# Shaping a nanobody against FlgN

A tryptophan, the bulkiest of the amino acids, marked one edge of our site on FlgN, a flagellar biosynthesis protein from Enterobacterales. Beside it ran a largely helical surface, part hydrophobic and part polar.

The target: MENLRSILTKIEDTMVELEAILAEEMNQLRRPQINPVSLQIVADTKSRLLSTISYYDELRRQEELRLNLEAPYYQNAAFSRSWKNITERVTSANQYNQNIYSLLDIHMQKINNLKTIVNKAENGTALYSQDGQSRAGRSGKVYNFSI

The starting binder, a nanobody: QVQLVESGGGLVQAGDSLRLSCAASGRTSSIYAMAWFRQAPGKEREFVAAIYWSDDFTYYADSVRGRFTISKDNAKNTVNLRMNSLKSEDTAIYYCAAGESIFNLGLRNPEAYDYWGQGTQVTVSS

Computed backbone of the complex, before any changes:
């Protein structure tokens, strides 16, 4: 009982941190120009929090089996309240994620448009590379792996 | 383990409605979210709709929002997809998916789901 309470508390506290990092991820993606270093730090923090949540969720499932309990813990008012708080935060986190995916799609469309412009310029100006050899040596490091 | 079985697919005319069902069996108490995905020939599997098991939170792909409705029946361990105003672009194999993690934050991401049905074909003729 007390171990499961501790696990649920840890999950809830970690969800609070995850919501904060998701809000920051969304704010960074709303900027006109993305700062890749800042976004990477946010992404790394998000990954750590998700790993922590996954670890404690597995411990929670093991305690359910040991105690013969099952989420949403209808027979225990304290666990039921904790679970409801957790699921409300998961819903909020998913709403942040949906906004993040929409923002990412906008940025991916910009990148794809730029690639189209660059590819058209390369195709329109010819396939000449500056090295004059096969296209495989274009980067100036001629590591041809022909078989 | 959890097994998912889709039903309700078929051939319909553009503008028609169709209802898909997905029955979950086995250790269903571990399921926290269920979703529908679809895959047209030669295309990648794409997200359609998802529902959380505990609080009925729903999410839809933009291409189906307003036309499709996901719902669940906890007593039968089923999730349903009501598809209205079907278009030829909706032609695909529809897959039911279920996730065991309460923290399935990537509802659109197929890698977030642990169990998959074998699919049911939906064909919309013009």
């Amino acid at each position: 009982m007390e171990n499961l309470r501790s696990i649920l508390t840890k999950i809830e506290d970690t969800m609070v941190e995850l919501e904060a990092i998701l809000a920051e991820e969304m704010n960074q993606l709303r900027r006109p120009q993305i700062n890749p270093v800042s976004l990477q730090i946010v992404a790394d923090t998000k990954s750590r929090l998700l790993s922590t949540i996954s670890y404690y969720d597995e411990l929670r499932r093991q305690e359910e089996l040991r105690l013969n309990l099952e989420a949403p813990y209808y027979q225990n008012a304290a666990f039921s309240r904790s679970w409801k708080n957790i699921t409300e935060r998961v819903t909020s986190a998913n709403q942040y994620n949906q906004n993040i995916y929409s923002l990412l799609d906008i940025h991916m469309q910009k990148i794809n448009n730029l690639k189209t412009i660059v590819n058209k310029a390369e195709n329109g100006t010819a396939l000449y590379s500056q090295d004059g050899q096969s296209r495989a040596g274009r980067s100036g490091k001629v590591y041809n792996f022909s078989i | 383990q959890v097994q998912l079985v889709e039903s309700g697919g078929g051939l319909v005319q553009a503008g028609d409605s169709l209802r898909l069902s997905c029955a979950a069996s086995g250790r269903t108490s571990s399921i926290y979210a269920m979703a529908w995905f679809r895959q047209a020939p030669g295309k990648e599997r794409e997200f359609v709709a998802a529902i959380y098991w505990s609080d009925d939170f729903t999410y839809y792909a933009d291409s189906v929002r307003g036309r499709f409705t996901i719902s669940k029946d906890n007593a039968k361990n089923t999730v349903n997809l009501r598809m209205n105003s079907l278009k030829s672009e909706d032609t695909a194999i529809y897959y039911c998916a279920a996730g065991e993690s309460i923290f399935n934050l990537g509802l659109r991401n197929p890698e977030a789901y642990d169990y998959w049905g074998q699919g049911t074909q939906v064909t919309v003729s013009s």

All structures and binding effects here were computed, and only experiments could confirm them. Numbering is sequential along each chain, with no antibody scheme.

At the outset, the binder's Y32 in CDR1 and I102 in CDR3 leaned on that tryptophan, W83. Further along CDR3, F103 and L105 lay against mostly nonpolar target residues, while CDR2 met the target's T91, N94, Q95 and Q98. Each step altered the best design so far, which we will call the template.

## 1. D55V/L105N

With D55V/L105N on the binder, predicted binding fell far below the template's, and no reliable pose emerged. In CDR2, D55 had hydrogen-bonded to the target's T91. In CDR3, L105 had rested on the target's L18, L50 and A93, with a backbone hydrogen bond to N97. Valine could not make the aspartate's bond, and asparagine brought an amide to an oily surface, so either might have been responsible.

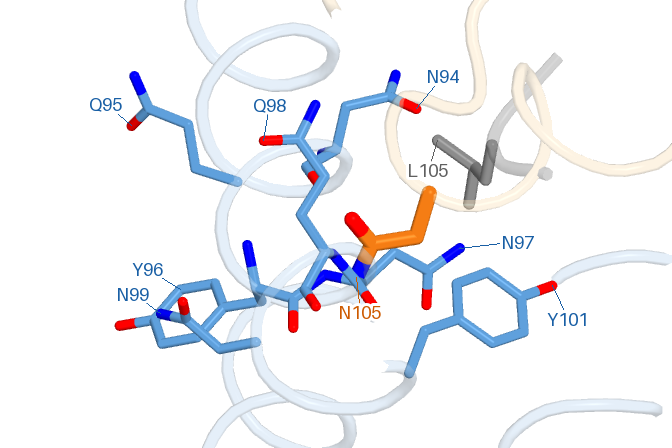
L105N overlaid on the earlier pose near the target's N94, N97 and Q98, with the old side chain gray, the new one orange and target residues blue. Here and below, any dashes link polar atoms that lie close in one sampled model; the text goes by what most predictions agree on, which may be fewer bonds.

## 2. Y59H/E100Q

Consider Y59H/E100Q. Predicted affinity was neither clearly raised nor lowered. In CDR2, Y59 had lain against the target's Q98; histidine hydrogen-bonded to it and touched the target's Y101. In CDR3, glutamine gave up E100's salt bridge and backbone bond to the target's R61. The binder's S101 gained a hydrogen bond to the target's D57, while its L107 left N94. Gains and losses may have cancelled, and the template stayed.

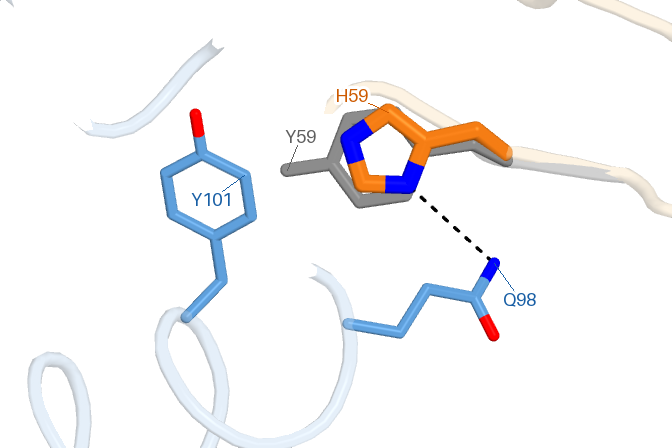
Y59H beside the target's Q98 and Y101, with the old binder overlaid on the new pose.

## 3. L105H

The binder was altered by L105H, and its predicted grip loosened drastically. No credible pose remained. This time the leucine alone had changed, so we could infer that a polar ring was a poor partner for the target's L18, L50 and A93.

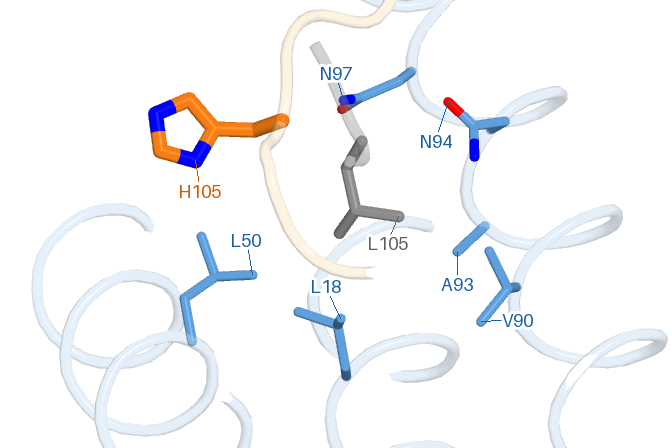
L105H overlaid on the earlier pose among the target's L18, L50 and A93.

## 4. D55V/N104S

Under D55V/N104S, modelled binding held steady, and the template was retained. Valine lost the hydrogen bond to the target's T91, merely brushing it and T87. In CDR3, N104 had lacked a stable partner, and serine only grazed the target's N94. Since D55V was tolerated here, L105N became the likelier cause of the collapse in step 1.

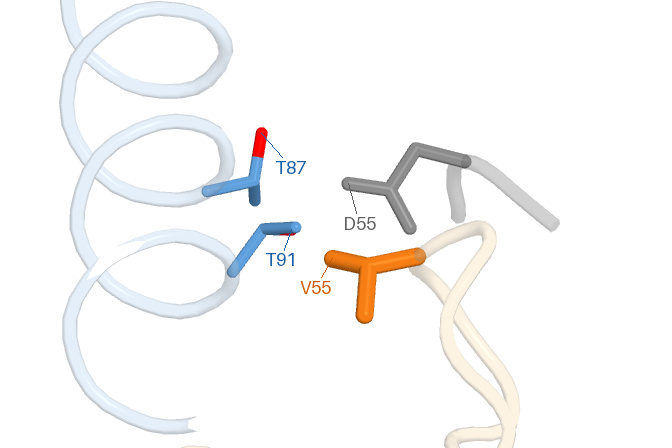
D55V beside the target's T87 and T91.

## 5. F57L

With F57L present, the binder's predicted hold stayed about level. The CDR2 phenylalanine had spread across the target's T91, N94 and Q95, whereas the smaller leucine scarcely reached T91. The binder's Y52 also lost the target's V90, and its R108 lost Y101. The contacts did not explain why this cost so little. F57 remained in the template.

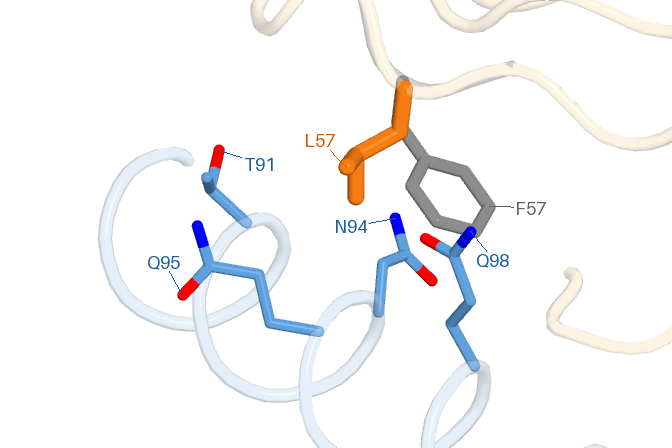
F57L near the target's T91, N94 and Q95, with the old binder overlaid on the new pose.

## 6. S29N/N104Q

S29N/N104Q made predicted binding no different to speak of, and neither was kept. In CDR1, asparagine turned a glancing contact with the target's E70 into a hydrogen bond. Glutamine at 104 just skimmed the target's N94, from which the binder's L107 withdrew. The new bond may have offered little because water satisfies such polar groups equally well.

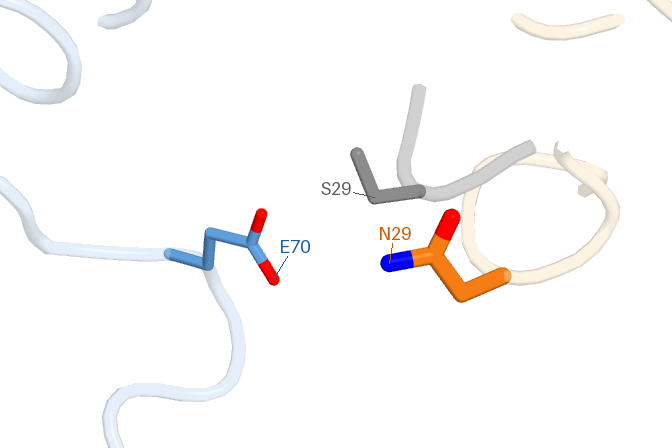
S29N beside the target's E70.

## 7. S101N

With S101N on the binder, predicted binding went up, and this became the template. Serine and asparagine alike made only faint contact with the target's D57 and R61, so the contacts left the gain unexplained. An effect on the shape of CDR3 was one possibility.

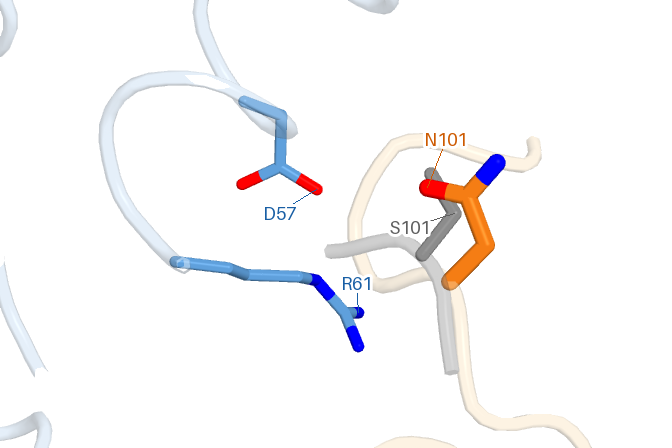
S101N beside the target's D57 and R61.

## 8. Y59N/F103T

Take Y59N/F103T. Computed affinity was sharply lowered, with no dependable pose. Y59 had touched the target's Q98, but F103 had nestled among I11, M15, I53, D57, I86 and V90. A small, polar threonine would leave much of that pocket empty. That seemed the likelier cause, although the substitutions were not separated.

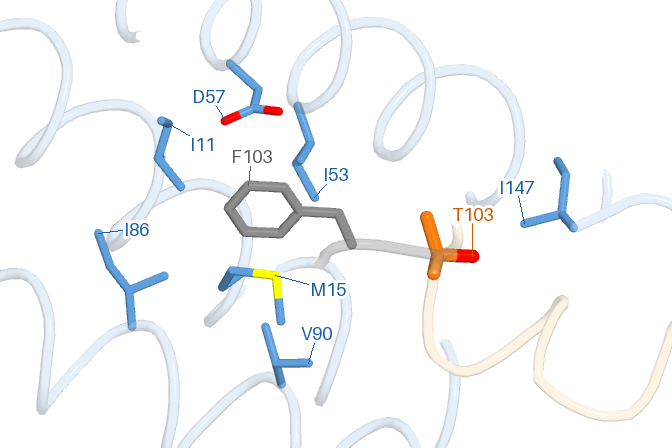
F103T overlaid on the earlier pose among the target's I11, M15, I53, I86 and V90.

## 9. Y32R

The binder was changed by Y32R, and its modelled grip loosened, so tyrosine stayed. Its ring had packed against the target's W83, whereas arginine barely reached W83 and A71. A flexible, charged chain was apparently a poor replacement for that aromatic contact.

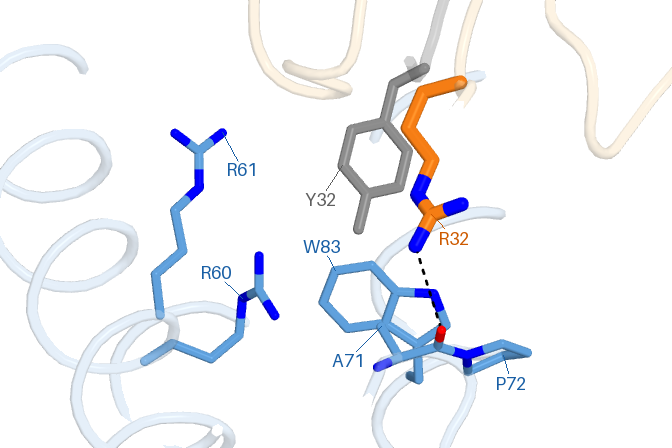
Y32R near the target's A71 and W83.

## 10. Y32H/F103Y

Under Y32H/F103Y, predicted binding deteriorated severely, and no trustworthy pose was found. Histidine offered the target's W83 a smaller, more polar ring. Tyrosine added a hydroxyl to the snug, mostly nonpolar pocket around the binder's 103, where it might have been crowded or stripped of water. Both could have contributed.

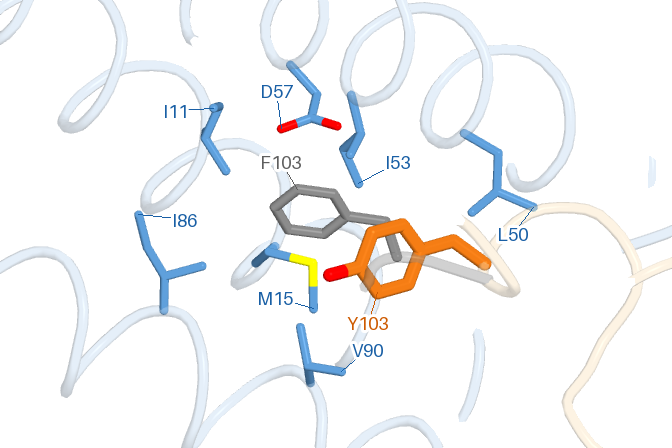
F103Y overlaid on the earlier pose among the target's I11, M15, I53, D57 and I86.

## 11. Y59T

Given Y59T, the predicted hold barely moved, and the template stood. Threonine replaced ring packing on the target's Q98 with a hydrogen bond to it. As in step 2, this position seemed able to meet the glutamine either way.

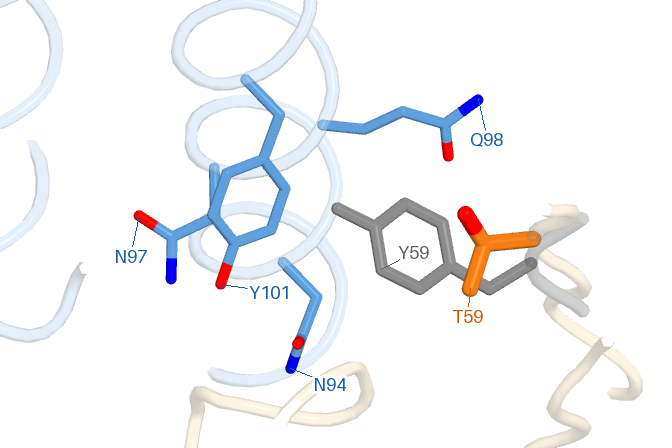
Y59T near the target's Q98 and Y101.

## 12. Y52T/L105F

Y52T/L105F made predicted binding stronger, and both entered the template. In CDR2, threonine surrendered Y52's packing on the target's V90 and N94 and its hydrogen bond to N94. Leucine at 105 had by now been touching L18 and A93; phenylalanine also reached M15, L50 and V90, keeping the backbone bond to N97.

Elsewhere, the binder's Y32 traded W83 for a hydrogen bond to N94, and D55 took over from F57 in packing on T91. Fuller occupation of the hydrophobic surface plausibly helped, but the credit belonged to the pair.

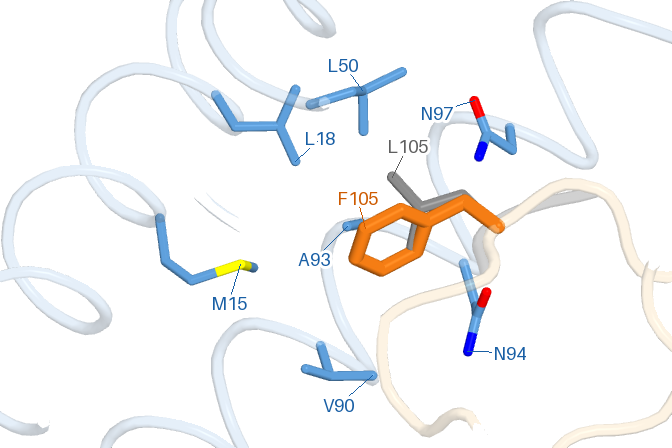
L105F among the target's M15, L18, L50, V90 and A93.

## 13. F105Y

With F105Y on the binder, computed binding went down steeply. Tyrosine lost the hydrophobic packing and the backbone bond to the target's N97, and only grazed I147. The binder's Y32 lost its bond to N94, though F57 regained T91. An added hydroxyl was enough, presumably because it was costly to bury there. Phenylalanine stayed.

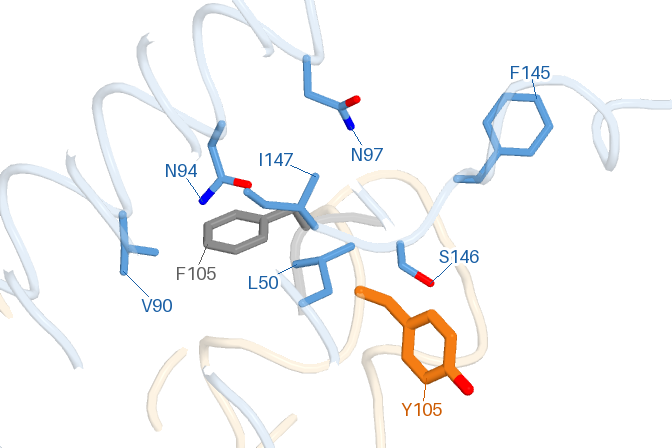
F105Y with the target's L50, V90, N97 and I147.

## 14. N109R

Consider N109R. Expected affinity was essentially unchanged, and it was not adopted. Neither side chain at this CDR3 position engaged the target consistently. CDR2 contacts shuffled: F57 swapped the target's N94 and Q95 for T91, D55 stopped packing on T91, Y59 reached N94, and Y60 made a backbone bond to Q98. These arrangements seemed roughly equivalent.

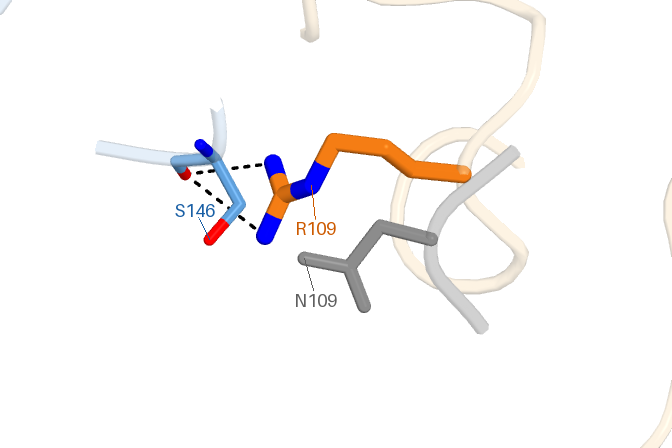
N109R with the target's S146.

## 15. S29T/F103I

The binder was altered by S29T/F103I, and its predicted grip slackened greatly, leaving no convincing pose. S29 had hardly touched the target's E70, so suspicion fell on 103. Isoleucine is hydrophobic, but shorter and branched, suggesting that the pocket needed phenylalanine's shape too.

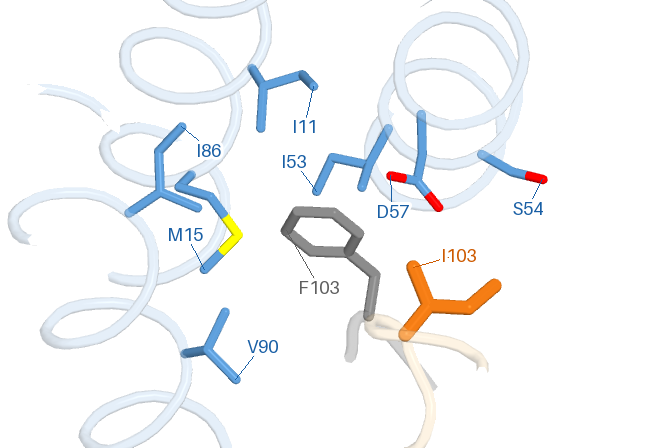
F103I overlaid on the earlier pose among the target's I11, M15, I53, I86 and V90.

## 16. D55I/F105G

Under D55I/F105G, modelled binding deteriorated heavily, again without a reliable pose. Isoleucine could not keep D55's hydrogen bond to the target's T91, though that loss had been tolerated in step 4. Glycine removed the whole ring from M15, L18, L50, V90 and A93, probably the greater harm.

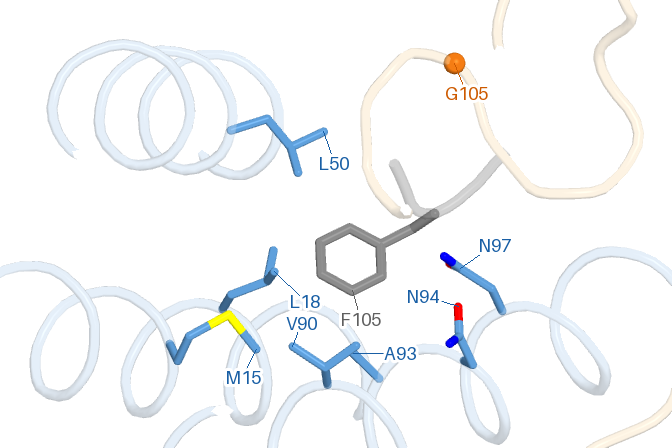
F105G overlaid on the earlier pose among the target's M15, L18, L50, V90 and A93.

## 17. Y59M/I102M

Once Y59M/I102M was present, the predicted hold tightened, and both were kept. Methionine at 59 packed on the target's Q98 and Y101, as tyrosine had come to do. Methionine at 102 retained W83 and V90 but let go of T87. These flexible chains may have settled more comfortably, but the contacts neither explained the gain nor assigned it to either one.

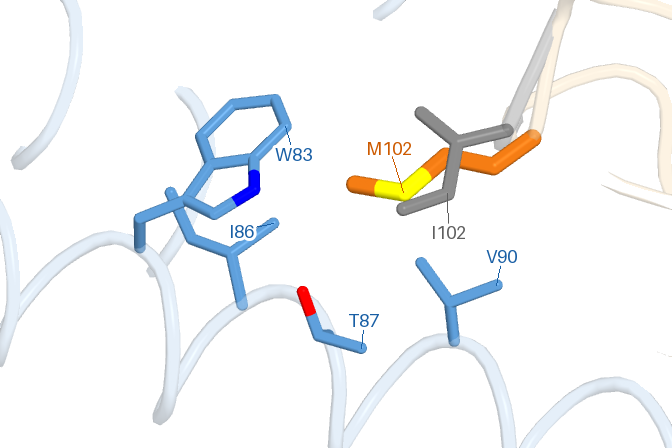
I102M near the target's W83, T87 and V90.

## What the target wants

The best design carried Y52T/Y59M/S101N/I102M/L105F. It was predicted to bind far better than the start, with moderate confidence in its interface.

Its sequence: QVQLVESGGGLVQAGDSLRLSCAASGRTSSIYAMAWFRQAPGKEREFVAAITWSDDFTMYADSVRGRFTISKDNAKNTVNLRMNSLKSEDTAIYYCAAGENMFNFGLRNPEAYDYWGQGTQVTVSS

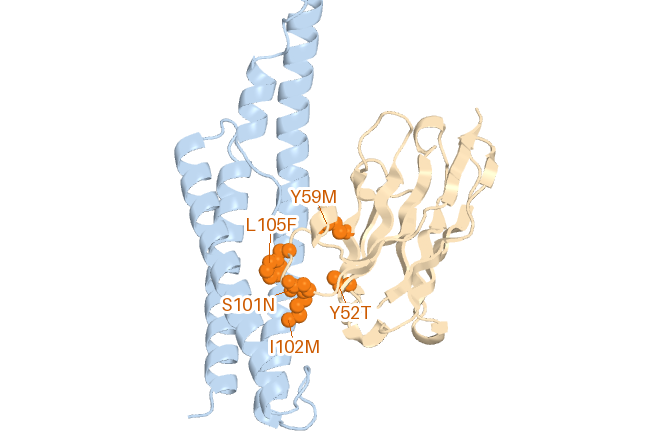
The final complex, with the target pale blue, the binder pale orange and side chains that differ from the start as orange spheres.

Above all, the predictions favored phenylalanines at the binder's 103 and 105. F103 filled the pocket lined by the target's I11, M15, I53, I86 and V90. Every variant replacing it fared far worse, though each carried another substitution. F105 covered M15, L18, L50, V90 and A93, with its backbone bonded to N97. Leucine was workable there, but the predictions argued against polar side chains, even tyrosine, and against glycine.

Around that core, they favored tyrosine over arginine at the binder's 32, asparagine over serine at 101, and methionines together at 102, against the target's W83, and 59, against its Q98 and Y101. The binder's 55, 57, 104 and 109 were more forgiving, and its D62 lay near the target's like-charged D105, an untested liability. New peripheral hydrogen bonds brought no clear gain alone; what the predictions consistently asked for was well-fitted nonpolar bulk at the center.